The site considered here, on PTS sugar transporter subunit IIB from an unclassified Ligilactobacillus, poses a problem of mixed chemistry. Methionines and leucines lie beside charged side chains and a glycine-rich loop, so an antibody Fv must cover nonpolar surface without leaving polar groups stripped of water and partners. Every structure and binding effect below is a computational prediction, with no experimental measurement behind it.

Target sequence: MIKVLAACGSGMGSSMMIRLKIQKILKDMGVDAQVESTSVAEAKSIGKQYDIVVVSEQLTNQFGEMPNTHLVGLKNLMDDAEIKDKITPLIAK

Starting Fv: VH: EVQLVESGAEVKKPGASVKVSCKASGYTFTSYFMHWVRQAPGQRLEWMGWIGKDGSNTKYSQKFQDRVTITRDTSASTAYMELSSLRSEDTAIYYCARPRDYDDDDDDYYSYGDLDYWGQGTLVTVSS VL: QSALTQPASVSGSPGQSITISCTGTSSDEVLIQLGSWFQQHPGKAPKLMLYDVSKRPSGVSSRFSGSKSGNTASLTISGLQAEDEADYYCSSVDLDNRVVFGGGTKLTVL

The predicted pose of the binder on its target:
Amino acid sequence: MIKVLAACGSGMGSSMMIRLKIQKILKDMGVDAQVESTSVAEAKSIGKQYDIVVVSEQLTNQFGEMPNTHLVGLKNLMDDAEIKDKITPLIAK
Amino acid sequence: EVQLVESGAEVKKPGASVKVSCKASGYTFTSYFMHWVRQAPGQRLEWMGWIGKDGSNTKYSQKFQDRVTITRDTSASTAYMELSSLRSEDTAIYYCARPRDYDDDDDDYYSYGDLDYWGQGTLVTVSS
Amino acid sequence: QSALTQPASVSGSPGQSITISCTGTSSDEVLIQLGSWFQQHPGKAPKLMLYDVSKRPSGVSSRFSGSKSGNTASLTISGLQAEDEADYYCSSVDLDNRVVFGGGTKLTVL
């Protein structure tokens, strides 16, 4: 089961929208996943417990090293193809 | 100052097409999406669609997707909305509108529904 | 019907506070947390009053405030003034990146 954490600066609606979009993408691919959403502040603390952390690209520099976690930065959260293209290679195992 | 100036009013017959233009100034045109919203007399706002920053992607309302085409010309800082197969029900004011963009100072990634600048509106009248 | 439901009209007297509701039909299709509010006077383009439930653009009076509870967003206007008489629309974005408008609420200041 793949664990994914979507985060935005405040943890409000944007991270929840990203979470729901990632859930749909992974469901359509037949992938067993747990997708959660939170604030960037909390994600910096708990993100290492996840396989993938997804944030806005401008916020990626706020994260330290997470050797067992893929940190994904999105340039455009309204670009569903970007989300899918950046997540899909990380699932292919 | 941000301005969106739309083309002038149009009178069309049923079955024709109309193409409304929206010339943008006062900001970096290619950094923002552009939306089109219409309003028939006495009716609610209806979202028609948006076009992405470089014009490579669009999204249309299910109601209009078979008849609407939204384009943009980056060299002219102008967006366009074309509605085909016009009916009398298409009589409305057509607005272009620019959403807020997310940036380093604002972590609101889904602000493209935050239409903070609007054109003056273009009246399209469809009559036989 | 619209995916965002608003009352057809509300009214209030000068100086009072009034609240306009906007209720989504499903959290899976319309995310009320990303909602916006627009004011429209007759013959004018809409003006953005609130975004992300409660954030005000520069130049919008603090008399306009927003909140949400569950699947309902609310616009509250305090210290009601005659110029507040207008139509008010809520909007949001669905999971397919489409904008949805509510049906609009006519505010009358008595």

HC and LC mark residues of the antibody's heavy and light chains, numbered sequentially along each; residues without a chain label belong to the target. Each step modifies the template, the best design so far, and is compared with it.

## Step 1: CDR-H3 and CDR-L3

HC Y102E/D108Q with LC N97Y lowers predicted affinity, so the starting design remains the template. The pose shifts, and HC Q108 hydrogen-bonds to Q58, against which HC Y102 formerly packed. LC Y97 lies against M17 and M78 but lacks the asparagine's hydrogen bonds to K21, D80 and the M78 backbone. The new contacts may not repay those lost.

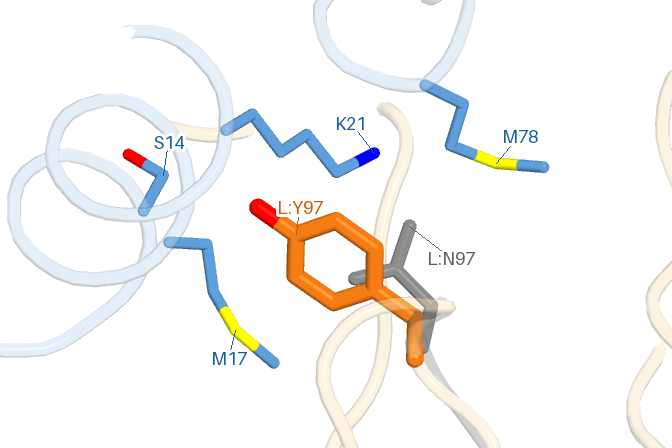
LC N97Y near S14, M17, K21 and M78 in the new pose, with the old side chain gray, the new one orange and target residues blue. These views use one predicted model apiece and draw its polar contacts as dashes; only those that persist from model to model count as bonds in the text.

## Step 2: Two CDR-H3 tyrosines

HC Y102G/Y109W scores about level with the template and is not kept. Glycine gives up the contact with Q58, while tryptophan leaves L77 and only grazes K75 and N76. Neither tyrosine's packing appears essential here.

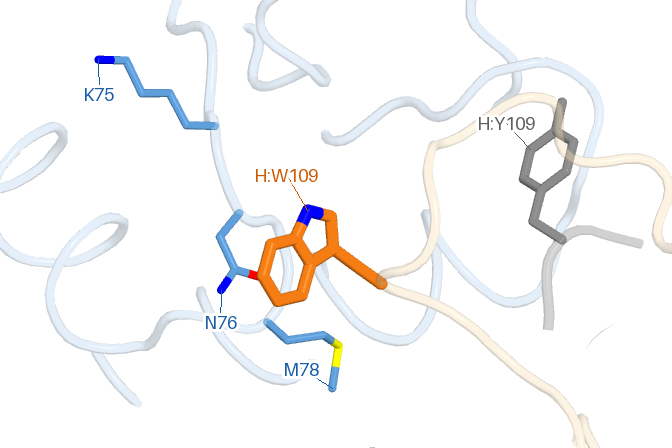
HC Y109W with K75, N76 and M78, the old binder overlaid on the new pose.

## Step 3: CDR-H3 and CDR-L1

HC Y109F/Y110W with LC Q33I leaves predicted affinity essentially unchanged, and the template stands. In a shifted pose, HC F109 keeps L77 and reaches C8, S14, I18, V55 and S56. HC W110 trades the tyrosine's hydrogen bond to K21 for bonds to the L74 and K75 backbone, and LC residue 33 moves from M16 to M17. Extensive new contacts need not bring a net gain.

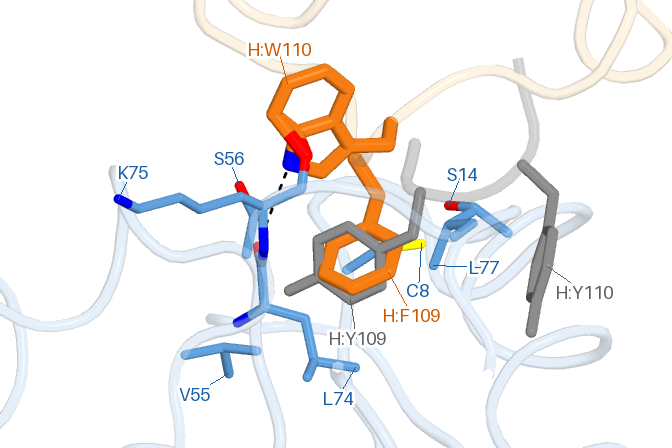
HC Y109F/Y110W with C8, S14, V55, S56, L74, K75 and L77 in the new pose.

## Step 4: CDR-H1 and CDR-L3

HC F33S with LC V93P is predicted to diminish binding and is discarded. In the template, HC F33 rests on M78 and LC V93 brushes M17. The variant cannot be placed reliably, so explanations are tentative: serine offers little nonpolar surface, and proline may distort its loop.

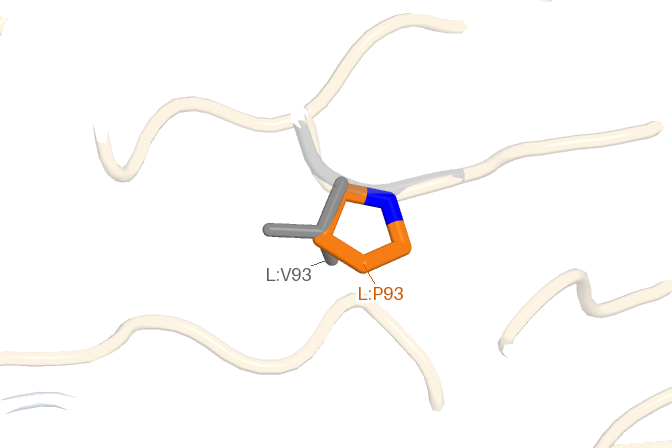
LC V93P overlaid on the template's pose, with no target residue near enough to draw.

## Step 5: Both CDR3 loops

With HC Y109L/Y110N and LC N97D, the design scores far below the template and is dropped. No dependable pose emerges. The substitutions remove the ring of HC Y110, which covers S14, M17, L77 and M78, and may put a carboxylate beside D80. Either could be costly.

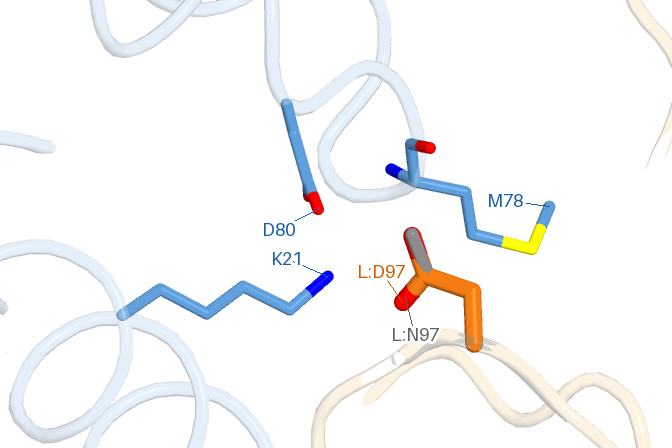
LC N97D overlaid on the template's pose beside K21, M78 and D80.

## Step 6: A tyrosine and two leucines

HC Y110W with LC L31Y/L34D is expected to give a weaker binder and is set aside. Its pose is uncertain. Both original leucines touch M17, and aspartate would plausibly pay a desolvation penalty against this nonpolar side chain, although the larger aromatics may also contribute.

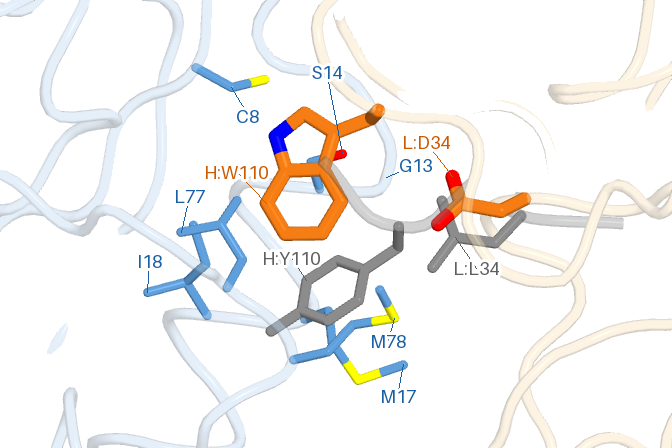
HC Y110W and LC L34D overlaid on the template's pose, with G13, S14, M17, L77 and M78 among the residues drawn.

## Step 7: CDR-H2

HC N57L is predicted to boost binding, and the variant becomes the template. Asparagine makes no lasting contact, whereas leucine packs against D79. Added burial at this target loop probably outweighs the accompanying loss of contact between HC Y110 and M78.

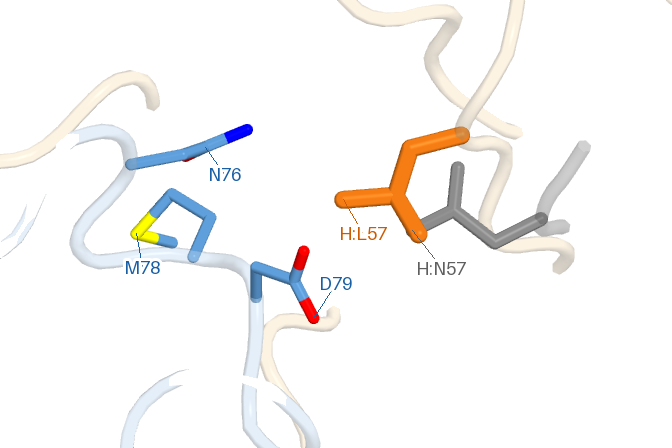
HC N57L beside N76, M78 and D79.

## Step 8: Three loops together

With HC F33L/Y109L and LC Q33F, the modelled interface improves, and all three substitutions are carried forward. The pose shifts. Where HC Y109 by now rests only on S14, leucine fits among S14, M17, L77 and M78, and its backbone hydrogen-bonds to S14, as does that of HC D108. LC F33 covers M17 and L20, replacing glutamine's glancing contacts with M12, G13 and M16. HC L33 has little hold on M78, but HC L57 now reaches it. Closer nonpolar fit is a likely explanation, though this step alone cannot apportion credit.

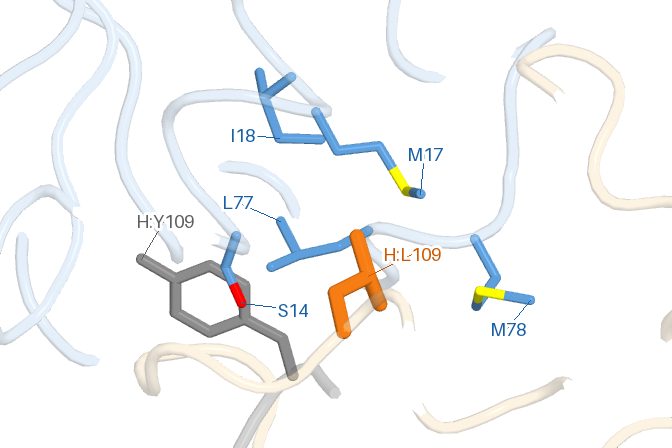
HC Y109L among S14, M17, I18, L77 and M78, the old binder overlaid on the new pose.

## Step 9: A CDR-H3 aspartate

Predicted affinity is lower with HC D108Q, so aspartate stays. The backbone hydrogen bonds from HC residues 108 and 109 to S14 disappear, along with the packing of HC D105 against L59 and HC L57 against M78. Since changing a side chain disrupts backbone bonds, aspartate may help position the loop.

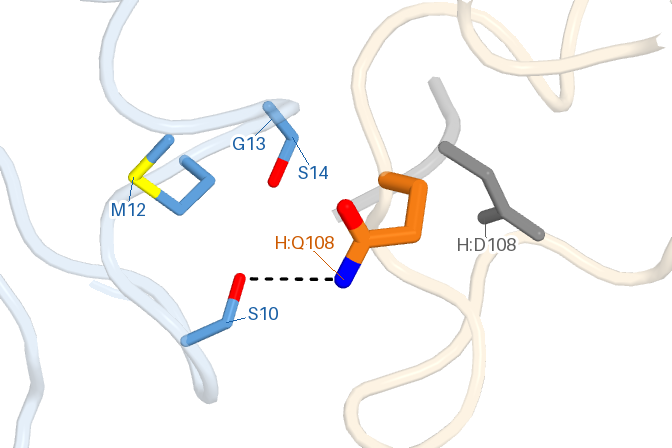
HC D108Q near S10, M12, G13 and S14.

## Step 10: Both CDR3 loops again

HC Y112L with LC D94T/N97D is expected to give a much weaker binder and is rejected. The variant has no reliable pose. In the template, HC Y112 lies against M17 and M78, while LC D94 makes no stable contact. LC N97D also features in the steep decline of step 5, suggesting, without proving, that exchanging a hydrogen-bond donor for a negative charge near D80 is harmful.

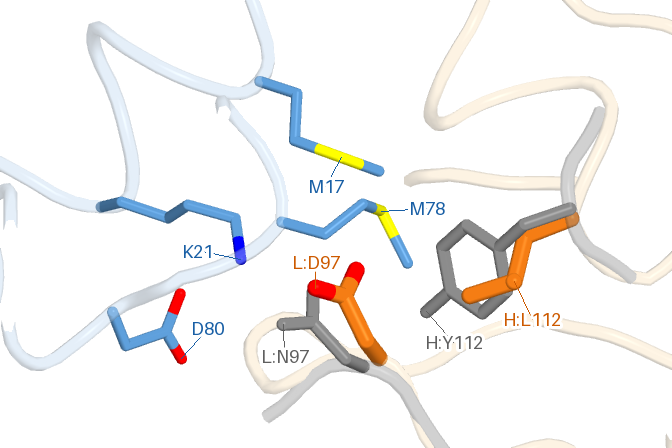
LC N97D and HC Y112L overlaid on the template's pose with M17, K21, M78 and D80.

## Step 11: CDR-H2 revisited

The reversion HC L57N scores below the template, and leucine is retained. Packing against M78 and D79 gives way to marginal contact with them and N76. As in step 7, a nonpolar side chain seems to cover this loop better.

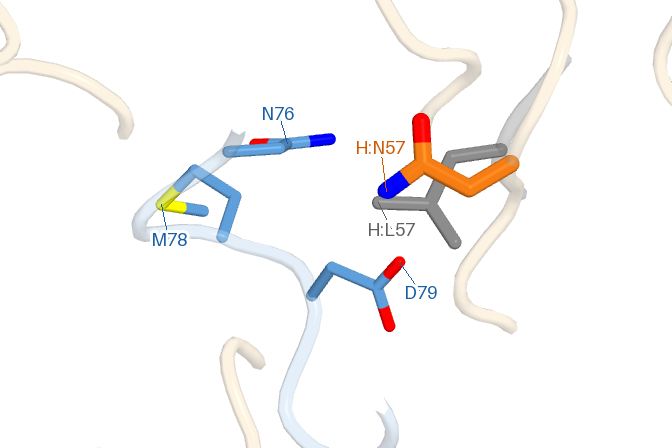
HC L57N beside N76, M78 and D79.

## Step 12: An amide in CDR-L1

On reversion by LC F33Q, the modelled interface deteriorates, so phenylalanine stays. Glutamine meets M16 instead of M17 and L20. Although HC Y110 regains S14 and L77, HC L109 loses M17 and HC D108 loses its bond to S14. This isolates a contribution from one substitution of step 8 and suggests that the ring also supports the placement of CDR-H3.

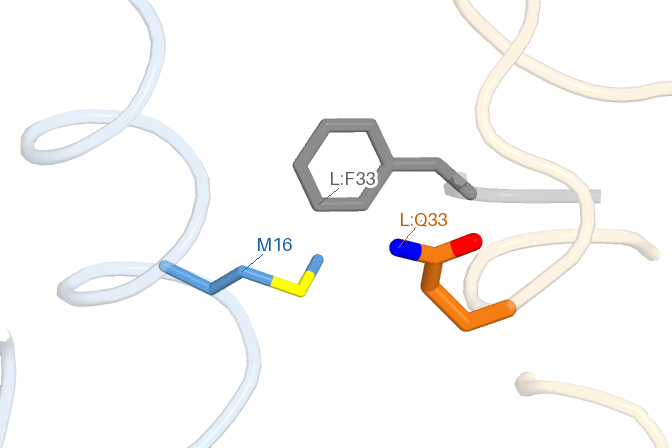
LC F33Q beside M16, the old binder overlaid on the new pose.

## Step 13: An acid in CDR-L1

LC F33E is predicted to diminish binding and is not adopted. The pose shifts, with glutamate also lying against M16. LC L31 picks up M17, but HC L109 loses M78 and the HC D108 bond to S14 breaks. Neutral and charged replacements both fall short, which points to loss of the ring more than to charge.

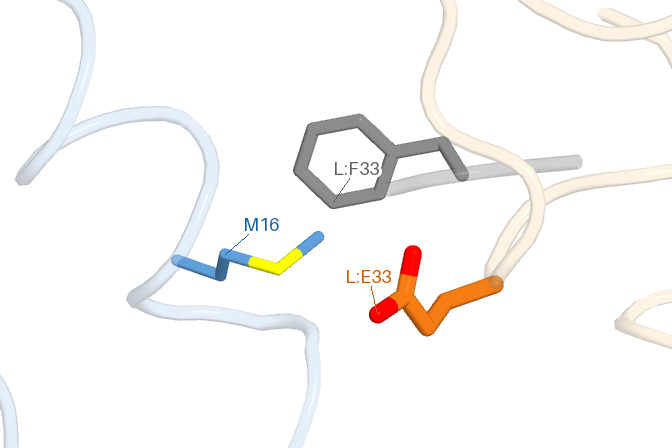
LC F33E beside M16, the old binder overlaid on the new pose.

## Step 14: Two hydroxyl groups

Predicted affinity is higher with HC Y102F/Y112F, and both substitutions enter the template. HC residue 102 loses its steady contact with M78, while HC residue 112 keeps M78 but releases M17. These contacts do not explain the gain, and neither substitution is tested alone.

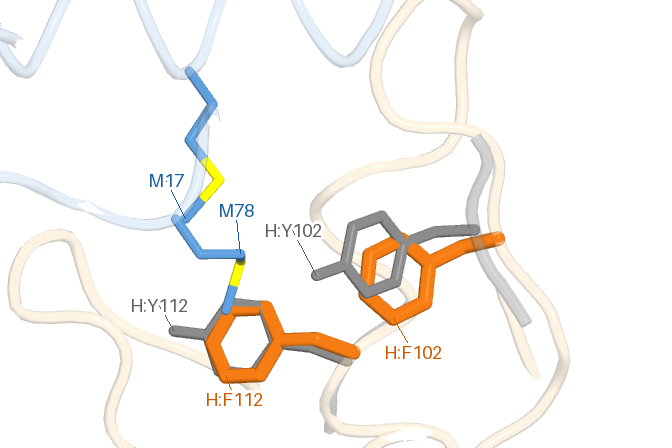
HC Y102F/Y112F with M17 and M78.

## Step 15: Branching and length

HC L109I with LC D96E makes no appreciable difference to predicted affinity, leaving the template in place. Isoleucine reproduces leucine's contacts, and glutamate, like aspartate, holds a negative charge near D80. The backbone hydrogen bond from LC L95 to K21 is lost without an evident net cost.

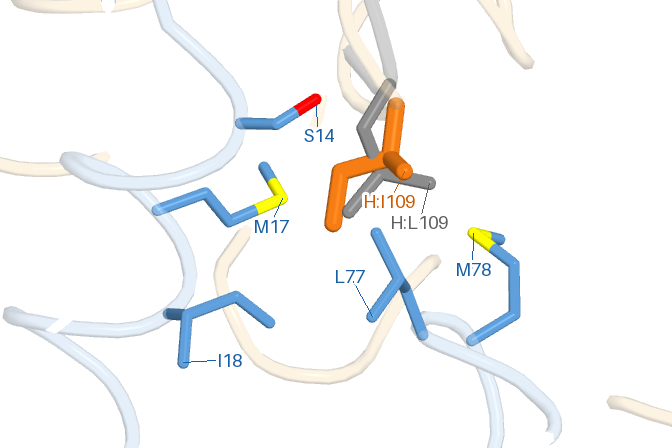
HC L109I among S14, M17, I18, L77 and M78.

## What the target favors

The best design is that of step 14, which scores far above the start and has a confidently modelled interface. It carries HC F33L/N57L/Y102F/Y109L/Y112F and LC Q33F.

Final Fv: VH: EVQLVESGAEVKKPGASVKVSCKASGYTFTSYLMHWVRQAPGQRLEWMGWIGKDGSLTKYSQKFQDRVTITRDTSASTAYMELSSLRSEDTAIYYCARPRDFDDDDDDLYSFGDLDYWGQGTLVTVSS VL: QSALTQPASVSGSPGQSITISCTGTSSDEVLIFLGSWFQQHPGKAPKLMLYDVSKRPSGVSSRFSGSKSGNTASLTISGLQAEDEADYYCSSVDLDNRVVFGGGTKLTVL

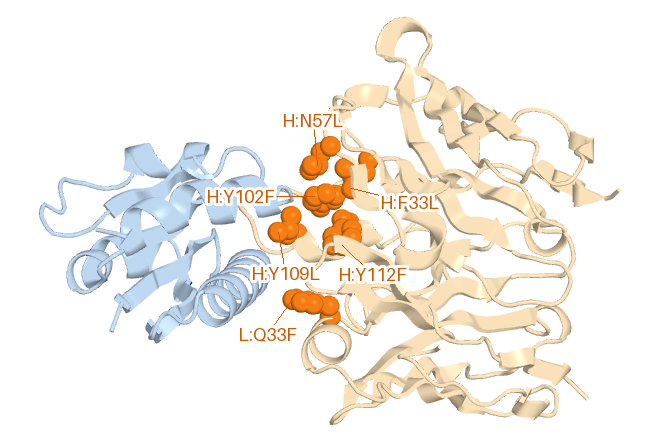
The final complex, with the target pale blue, the binder pale orange and side chains that differ from the start as orange spheres.

The predictions favor nonpolar cover for M17 and M78. A branched aliphatic residue at HC 109, leucine or apparently isoleucine, spans both methionines and L77. HC W50, HC L57 and HC F112 surround M78, while LC F33 covers M17 and LC L95 meets L20. Single substitutions support leucine at HC 57 and phenylalanine at LC 33 most directly.

Around this core, the predictions favor well-placed hydrogen bonds. The aspartates at HC 105 to 108 engage G9, S10 and S14, largely through their backbone, and the amide of LC N97 bonds to K21, D80 and the M78 backbone. The substitutions to avoid are glutamine or glutamate at LC 33, asparagine at HC 57, glutamine at HC 108 and, on less direct evidence, aspartate at LC 97, where it would face D80.